The surface covered by this nanobody ran across helices, strands and loops of a bacterial addiction module toxin of the HicA family. It mixed nonpolar side chains and exposed backbone with charged groups, many of them acidic. Every structure and effect described here was predicted, and none was measured.

Target sequence: MGLLSGLSYRDIARKLRVAGFEFDRTAKGSHEIWRNKLDGRRTTVPHHPGTLPEGTVRAIIRQAGLSVSEFIDL

Starting nanobody: EVQLVESGGGLVQPGGSLRLSCAASGFTFSDHLMSWVRQAPGKGLEWIGRITPRGHTSYNPSLKSLVTISRDNSKNTLYLQMNSLRAEDTATYYCATVRDDPNSNSVKHYWGQGTTVTVSS

The predicted pose of the binder on its target:
């Protein structure tokens, strides 16, 4: 298990809000678009039960313009 | 309640350096991600960068070589060091934070009043 294992949608959403992201709109499937008005970034977050795969979390972080170090510290 | 007060702005010559401060009160500063943004006259907001509670930074790529963000959690103070300033860096500089409000389904954005930097010969 890696540094980004065991994170749920709720954990991801909380960290994104602390980083300045807010829900923007729903996309295909259970996916949500989140936007940060301060830096103009957006990221896509799946909203379903359970923990998200680490690869998915890494993609969320990358699209949000965050480093893994920043994200873990939130 | 939450207060953010920027200071250290002024007139500086091109090529000069300036350090801005942001004094924070009304919340647990050491637990919050802090950001710097700026607004040039007649322009929209431009994000400069951010710093996490434990000091991890991220910067706007176009400004990365010119700026350094730091914080002193014991003094509740956020800093922006700017070097090699150009006329285009003339702007009002703001510090900002976001708080998760347990009585709300959204985040709250907090801003200082800003400090003005003028880069001119």
């Amino acid at each position: 298990m890696g540094l980004l294992s065991g994170l749920s949608y709720r954990d991801i959403a909380r960290k994104l809000r602390v980083a300045g992201f807010e829900f923007d709109r729903t996309a295909k499937g259970s996916h949500e678009i989140w936007r940060n008005k301060l830096d103009g970034r957006r990221t896509t977050v799946p909203h379903h039960p359970g923990t998200l795969p680490e690869g998915t979390v890494r993609a969320i972080i990358r699209q949000a313009g965050l480093s893994v170090s920043e994200f873990i510290d939130l | 309640e939450v207060q953010l007060v920027e200071s250290g702005g002024g007139l500086v010559q091109p090529g000069g350096s300036l350090r801005l401060s942001c004094a924070a009160s009304g919340f647990t500063f050491s637990d919050h991600l802090m950001s710097w943004v700026r607004q040039a006259p007649g322009k929209g907001l431009e994000w400069i960068g951010r710093i996490t509670p434990r000091g991890h930074t991220s910067y706007n790529p176009s400004l990365k070589s010119l700026v350094t963000i730091s914080r002193d959690n014991s003094k509740n103070t956020l800093y922006l060091q700017m070097n090699s300033l150009r006329a285009e860096d003339t702007a009002t500089y703001y510090c900002a934070t976001v708080r998760d409000d347990p009585n709300s389904n959204s985040v709250k954005h907090y801003w200082g009043q800003g400090t003005t930097v003028t880069v001119s010969s």

Numbering is sequential along each chain and follows no antibody scheme. At the start, the binder's CDR2 faced the target's acidic D39, E70 and D73, its CDR3 lay over target R17, G20 and E22, and its framework W47 and W111 rested on target L38. Each candidate was made from, and compared with, the incumbent, the best design so far.

Predicted binding to the target under L33Y was greatly impaired. In CDR1, leucine had only grazed target V18, A19 and L74, whereas tyrosine pressed against A19, L66 and L74. Meanwhile, binder T52 and R54 lost their hydrogen bonds to target D73, suggesting that the ring made room for itself at CDR2's expense.

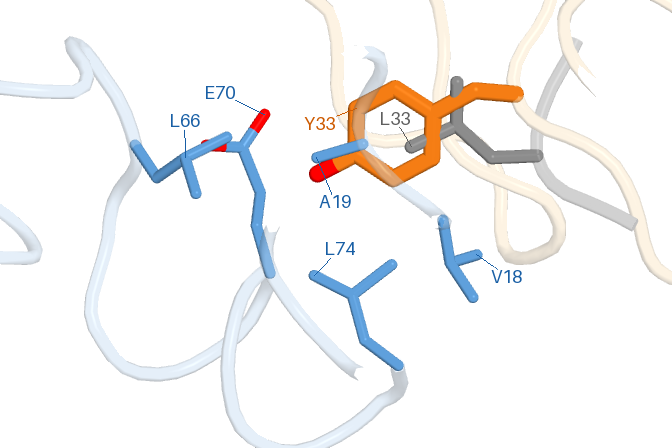
L33Y near target V18, A19, L66 and L74, with the old side chain gray, the new one orange and target residues blue. Throughout, dashed lines are the polar contacts of just the one model drawn; the text counts only contacts that most of the models share.

On a quick pass, R54E with S58Y, both in CDR2, seemed to hurt predicted binding badly. Binder R54 had formed a salt bridge with target D73, and S58 had brushed target G65 and E70. The candidate could not be placed reliably. Glutamate facing aspartate may have been repelled, but the bulky tyrosine could also have been responsible.

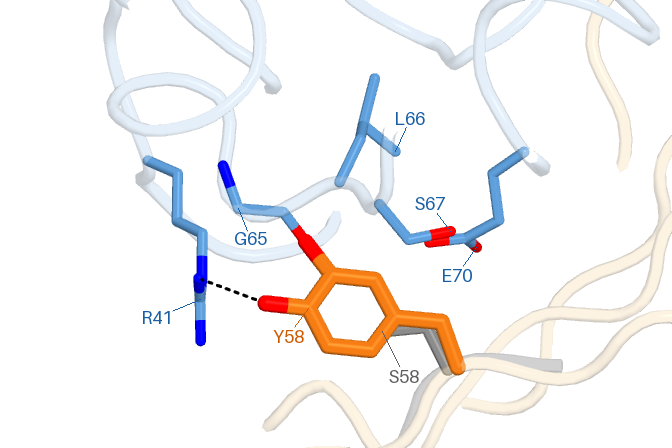
S58Y near target R41, G65, L66 and E70.

The computed binding call for V98L was a large loss. This CDR3 position lay against target G20 before and after, and binder S58 even gained a hydrogen bond to target E70. The contacts did not explain the result.

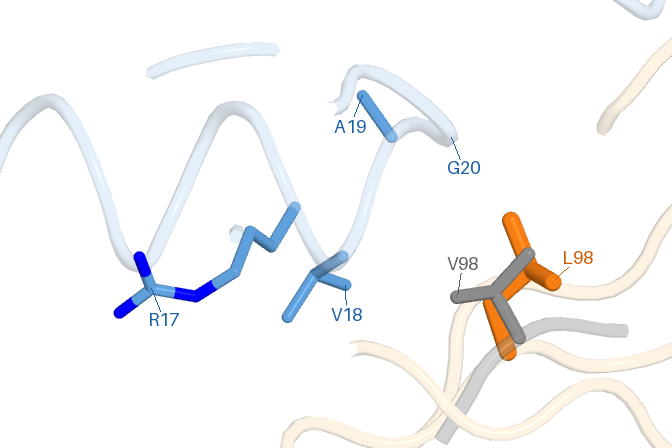
V98L near target R17, V18, A19 and G20.

Given L33P and T57V, the model expected diminished binding. Proline in CDR1 settled against target V18 and L74, while position 57 in CDR2 lost its faint touch on target E70. Binder R50 moved its hydrogen bond from the backbone of target G65 to that of A19, hinting at a shifted fit that could not be traced to either change alone.

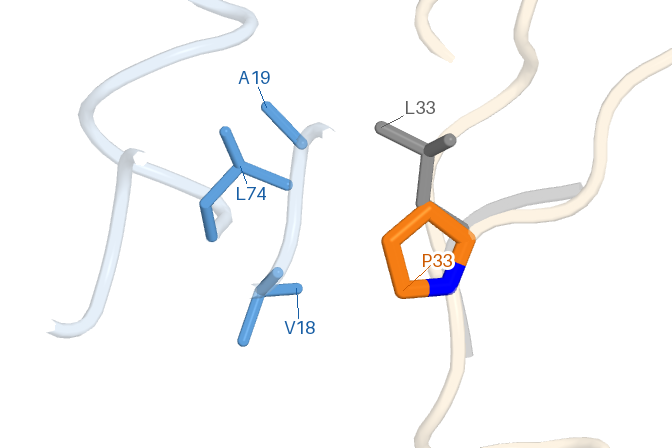
L33P near target V18, A19 and L74.

Modelled binding under H56K and T57R was roughly preserved, so the starting design remained the incumbent. In CDR2, lysine kept histidine's contact with target S69 and E70 but not D73, and arginine, like threonine, hardly reached E70. Neither formed a salt bridge, perhaps explaining why extra positive charge earned nothing beside this acidic helix.

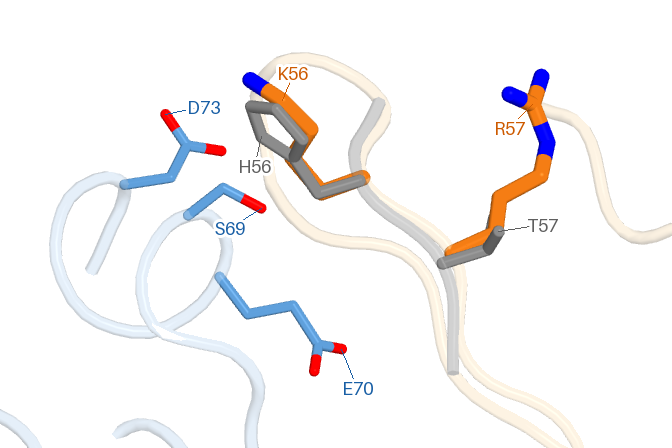
H56K and T57R near target S69, E70 and D73.

At a glance, S35I with T57Y seemed to hurt predicted binding. Isoleucine turned a faint CDR1 contact with target L38 into nonpolar packing, while tyrosine stayed at the fringe of target E70. Nothing in those contacts accounted for the decline.

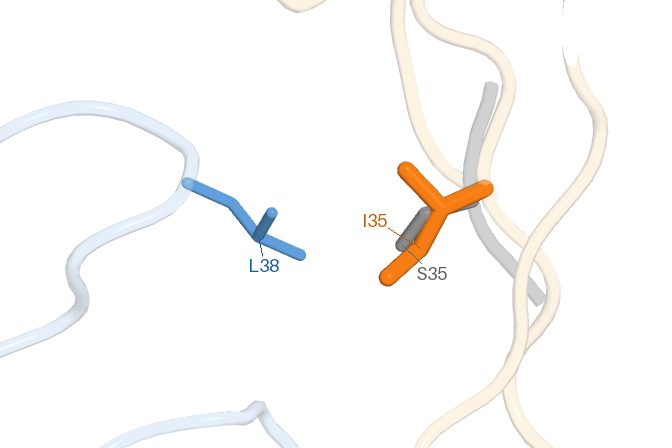
S35I near target L38.

For L33I, the predicted binding call was a loss. Isoleucine sat more firmly on target A19 and L74 than leucine had. Since the two are the same size, shape was the likely issue: isoleucine branches nearer the backbone. As with tyrosine, closer contact here did not make a better design.

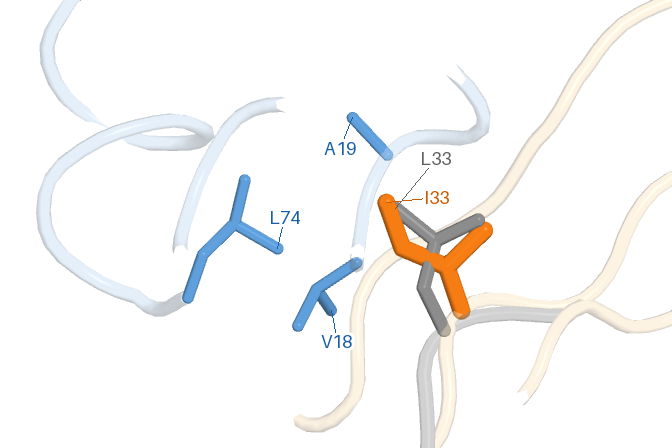
L33I near target V18, A19 and L74.

Given H109Y, the model expected improved binding, and this candidate became the incumbent. The CDR3 histidine had hydrogen-bonded to target E22. Tyrosine instead bonded to the backbone of target G20 and K37 and lay against both and L38. Its longer reach and hydroxyl tip probably suited these loops, which offered backbone partners beside nonpolar surface. Elsewhere, binder N105 gained a hydrogen bond to target Y9, and binder V98 reached target V18. Binder S58 bonded to target E70 too, as it had in several discarded candidates.

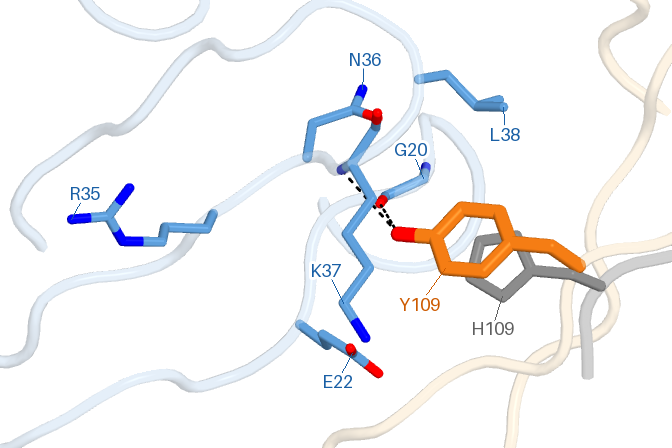
H109Y near target G20, E22, K37 and L38.

Under L33K and V107M, predicted binding was severely impaired. In the incumbent, L33 rested on target A19 and L74, while V107 in CDR3 lay against target R17 and E22, bonding to the latter through its own backbone. No dependable arrangement emerged for the candidate. A charge in a nonpolar patch was a plausible cost, though methionine's share was unknown.

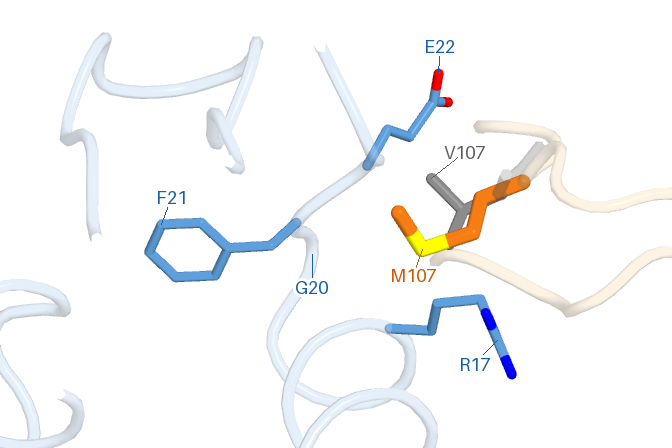
V107M near target R17, G20, F21 and E22.

A quick pass on D100P with S106R suggested that they helped predicted binding, and both CDR3 changes were carried forward. Proline gave up aspartate's salt bridge to target R17 but nestled against R17 and V18. Arginine kept serine's contact with target E22, adding a salt bridge to it and a hydrogen bond to the backbone of target F23. A stiffer loop, the new polar contacts, or both may have contributed.

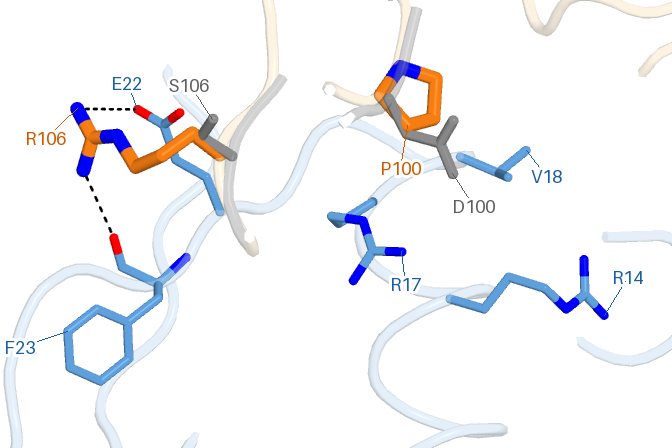
D100P and S106R near target R17, V18, E22 and F23.

The modelled binding call for Y109W was essentially no change, and tyrosine stayed. Tryptophan covered target G20 and L38 but lost the hydrogen bonds to the target backbone, while binder framework V37 came against L38. Added nonpolar packing may have offset the missing bonds.

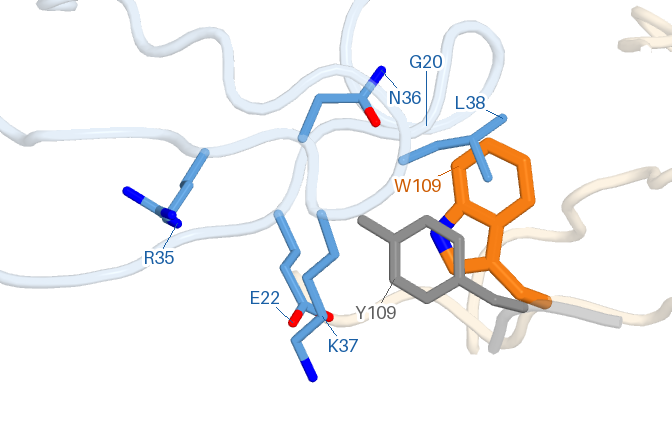
Y109W near target G20, K37 and L38.

Given R54F, the model expected binding that was about unaltered, and the incumbent stood. Phenylalanine still leaned on target D73, without arginine's salt bridge. That charge pair was apparently dispensable, as can happen when water competes for both partners.

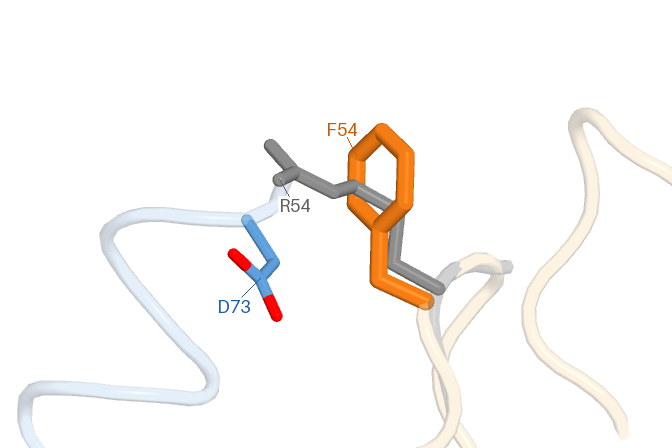
R54F near target D73.

Computed binding under R50M and N105Y was greatly impaired. In CDR2, R50 had formed salt bridges with target D39 and E70 and bonded to the backbone of G65; methionine merely rested on E70. In CDR3, N105 had hydrogen-bonded to target Y9 and the F23 backbone; tyrosine lost those bonds, kept contact with target W34 and spread onto Y9 and R17. Either loss of polar pairing could have been costly.

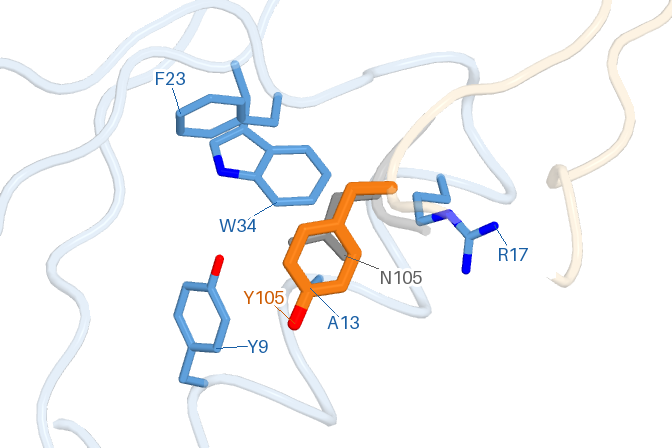
N105Y near target Y9, R17, F23 and W34.

On a quick look, S35G with R54F seemed to hurt predicted binding. Glycine, like serine, scarcely met target L38, and phenylalanine again lay on target D73. However, binder R50 lost its salt bridge to target D39, and binder T52 lost contact with target E70 and its hydrogen bond to D73. Since R54F alone had been neutral, suspicion fell on glycine or the combination, perhaps through looser support for CDR2.

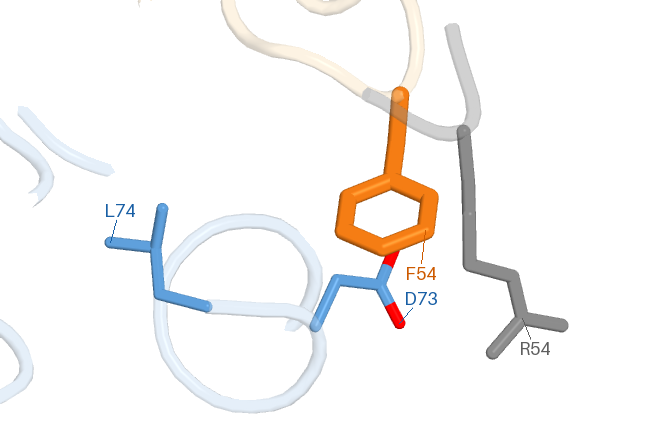
R54F near target D73 and L74.

The predicted binding call for R50L was a large loss. Leucine only skimmed target R41, L66 and E70, and arginine's salt bridges and hydrogen bond vanished. The disturbance spread: binder W47 left target L38, and binder N105 let go of target F23 and W34. Made alone, this change implied that R50's long, charged side chain helped seat the whole nanobody.

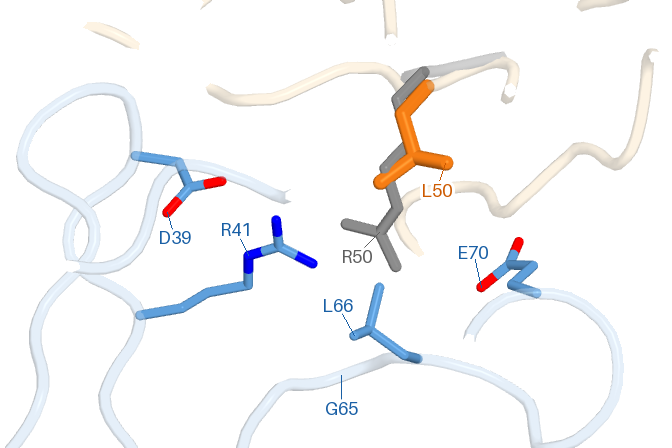
R50L near target D39, R41, G65, L66 and E70.

Given H56Y and S58G, the model expected improved binding, and both CDR2 changes were kept. Tyrosine covered target S69, E70 and D73, as histidine had. Glycine replaced serine's hydrogen bond to E70 with one from its backbone, and binder R50 gained contact with target L66. A broader ring beside a smaller neighbour may have let the loop sit more snugly, but neither change was tested alone.

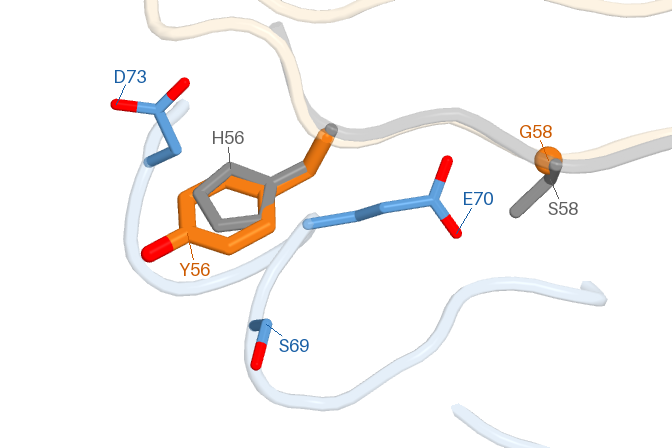
H56Y and S58G near target S69, E70 and D73.

That candidate was the best overall. It carried H56Y, S58G, D100P, S106R and H109Y, and was predicted to bind far better than the starting design, with a confidently modelled interface.

Final nanobody: EVQLVESGGGLVQPGGSLRLSCAASGFTFSDHLMSWVRQAPGKGLEWIGRITPRGYTGYNPSLKSLVTISRDNSKNTLYLQMNSLRAEDTATYYCATVRPDPNSNRVKYYWGQGTTVTVSS

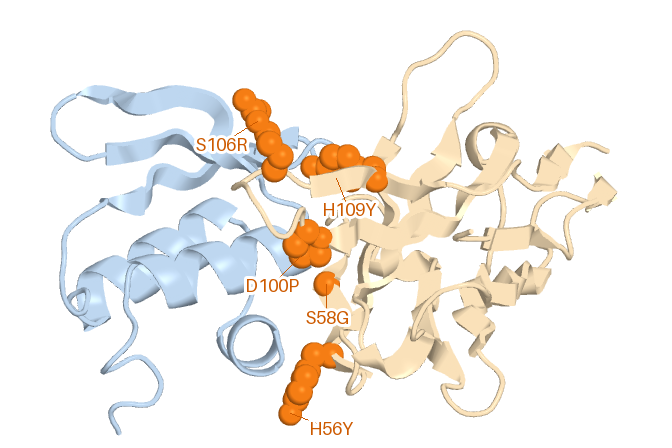
The whole final complex, with the target pale blue, the binder pale orange and side chains that differ from the start as orange spheres.

Against the target's acidic side, the predictions favored arginine at binder position 50, reaching target D39, E70 and the G65 backbone. Nearby, binder T52 bonded to target D73, Y56 and G58 were favored as a pair, and position 54 accepted arginine or phenylalanine. Over the target's G20 and L38 loops, beside binder W47, they favored a large aromatic at binder position 109, either tyrosine or tryptophan. Along target R17 to F23, they favored binder P100 and R106 together, with N105 and V107 retained, although R106's salt bridge did not persist in the final model.

The predictions argued against a nonpolar replacement for binder R50, against exchanging L33 and against lengthening V98. Less certainly, because the changes came in pairs, they disfavored altering binder S35 or introducing E54 with Y58. Overall, they favored a binder that kept its central arginine paired and fitted rings against the target's helix and loops without crowding the patch around target A19 and L74.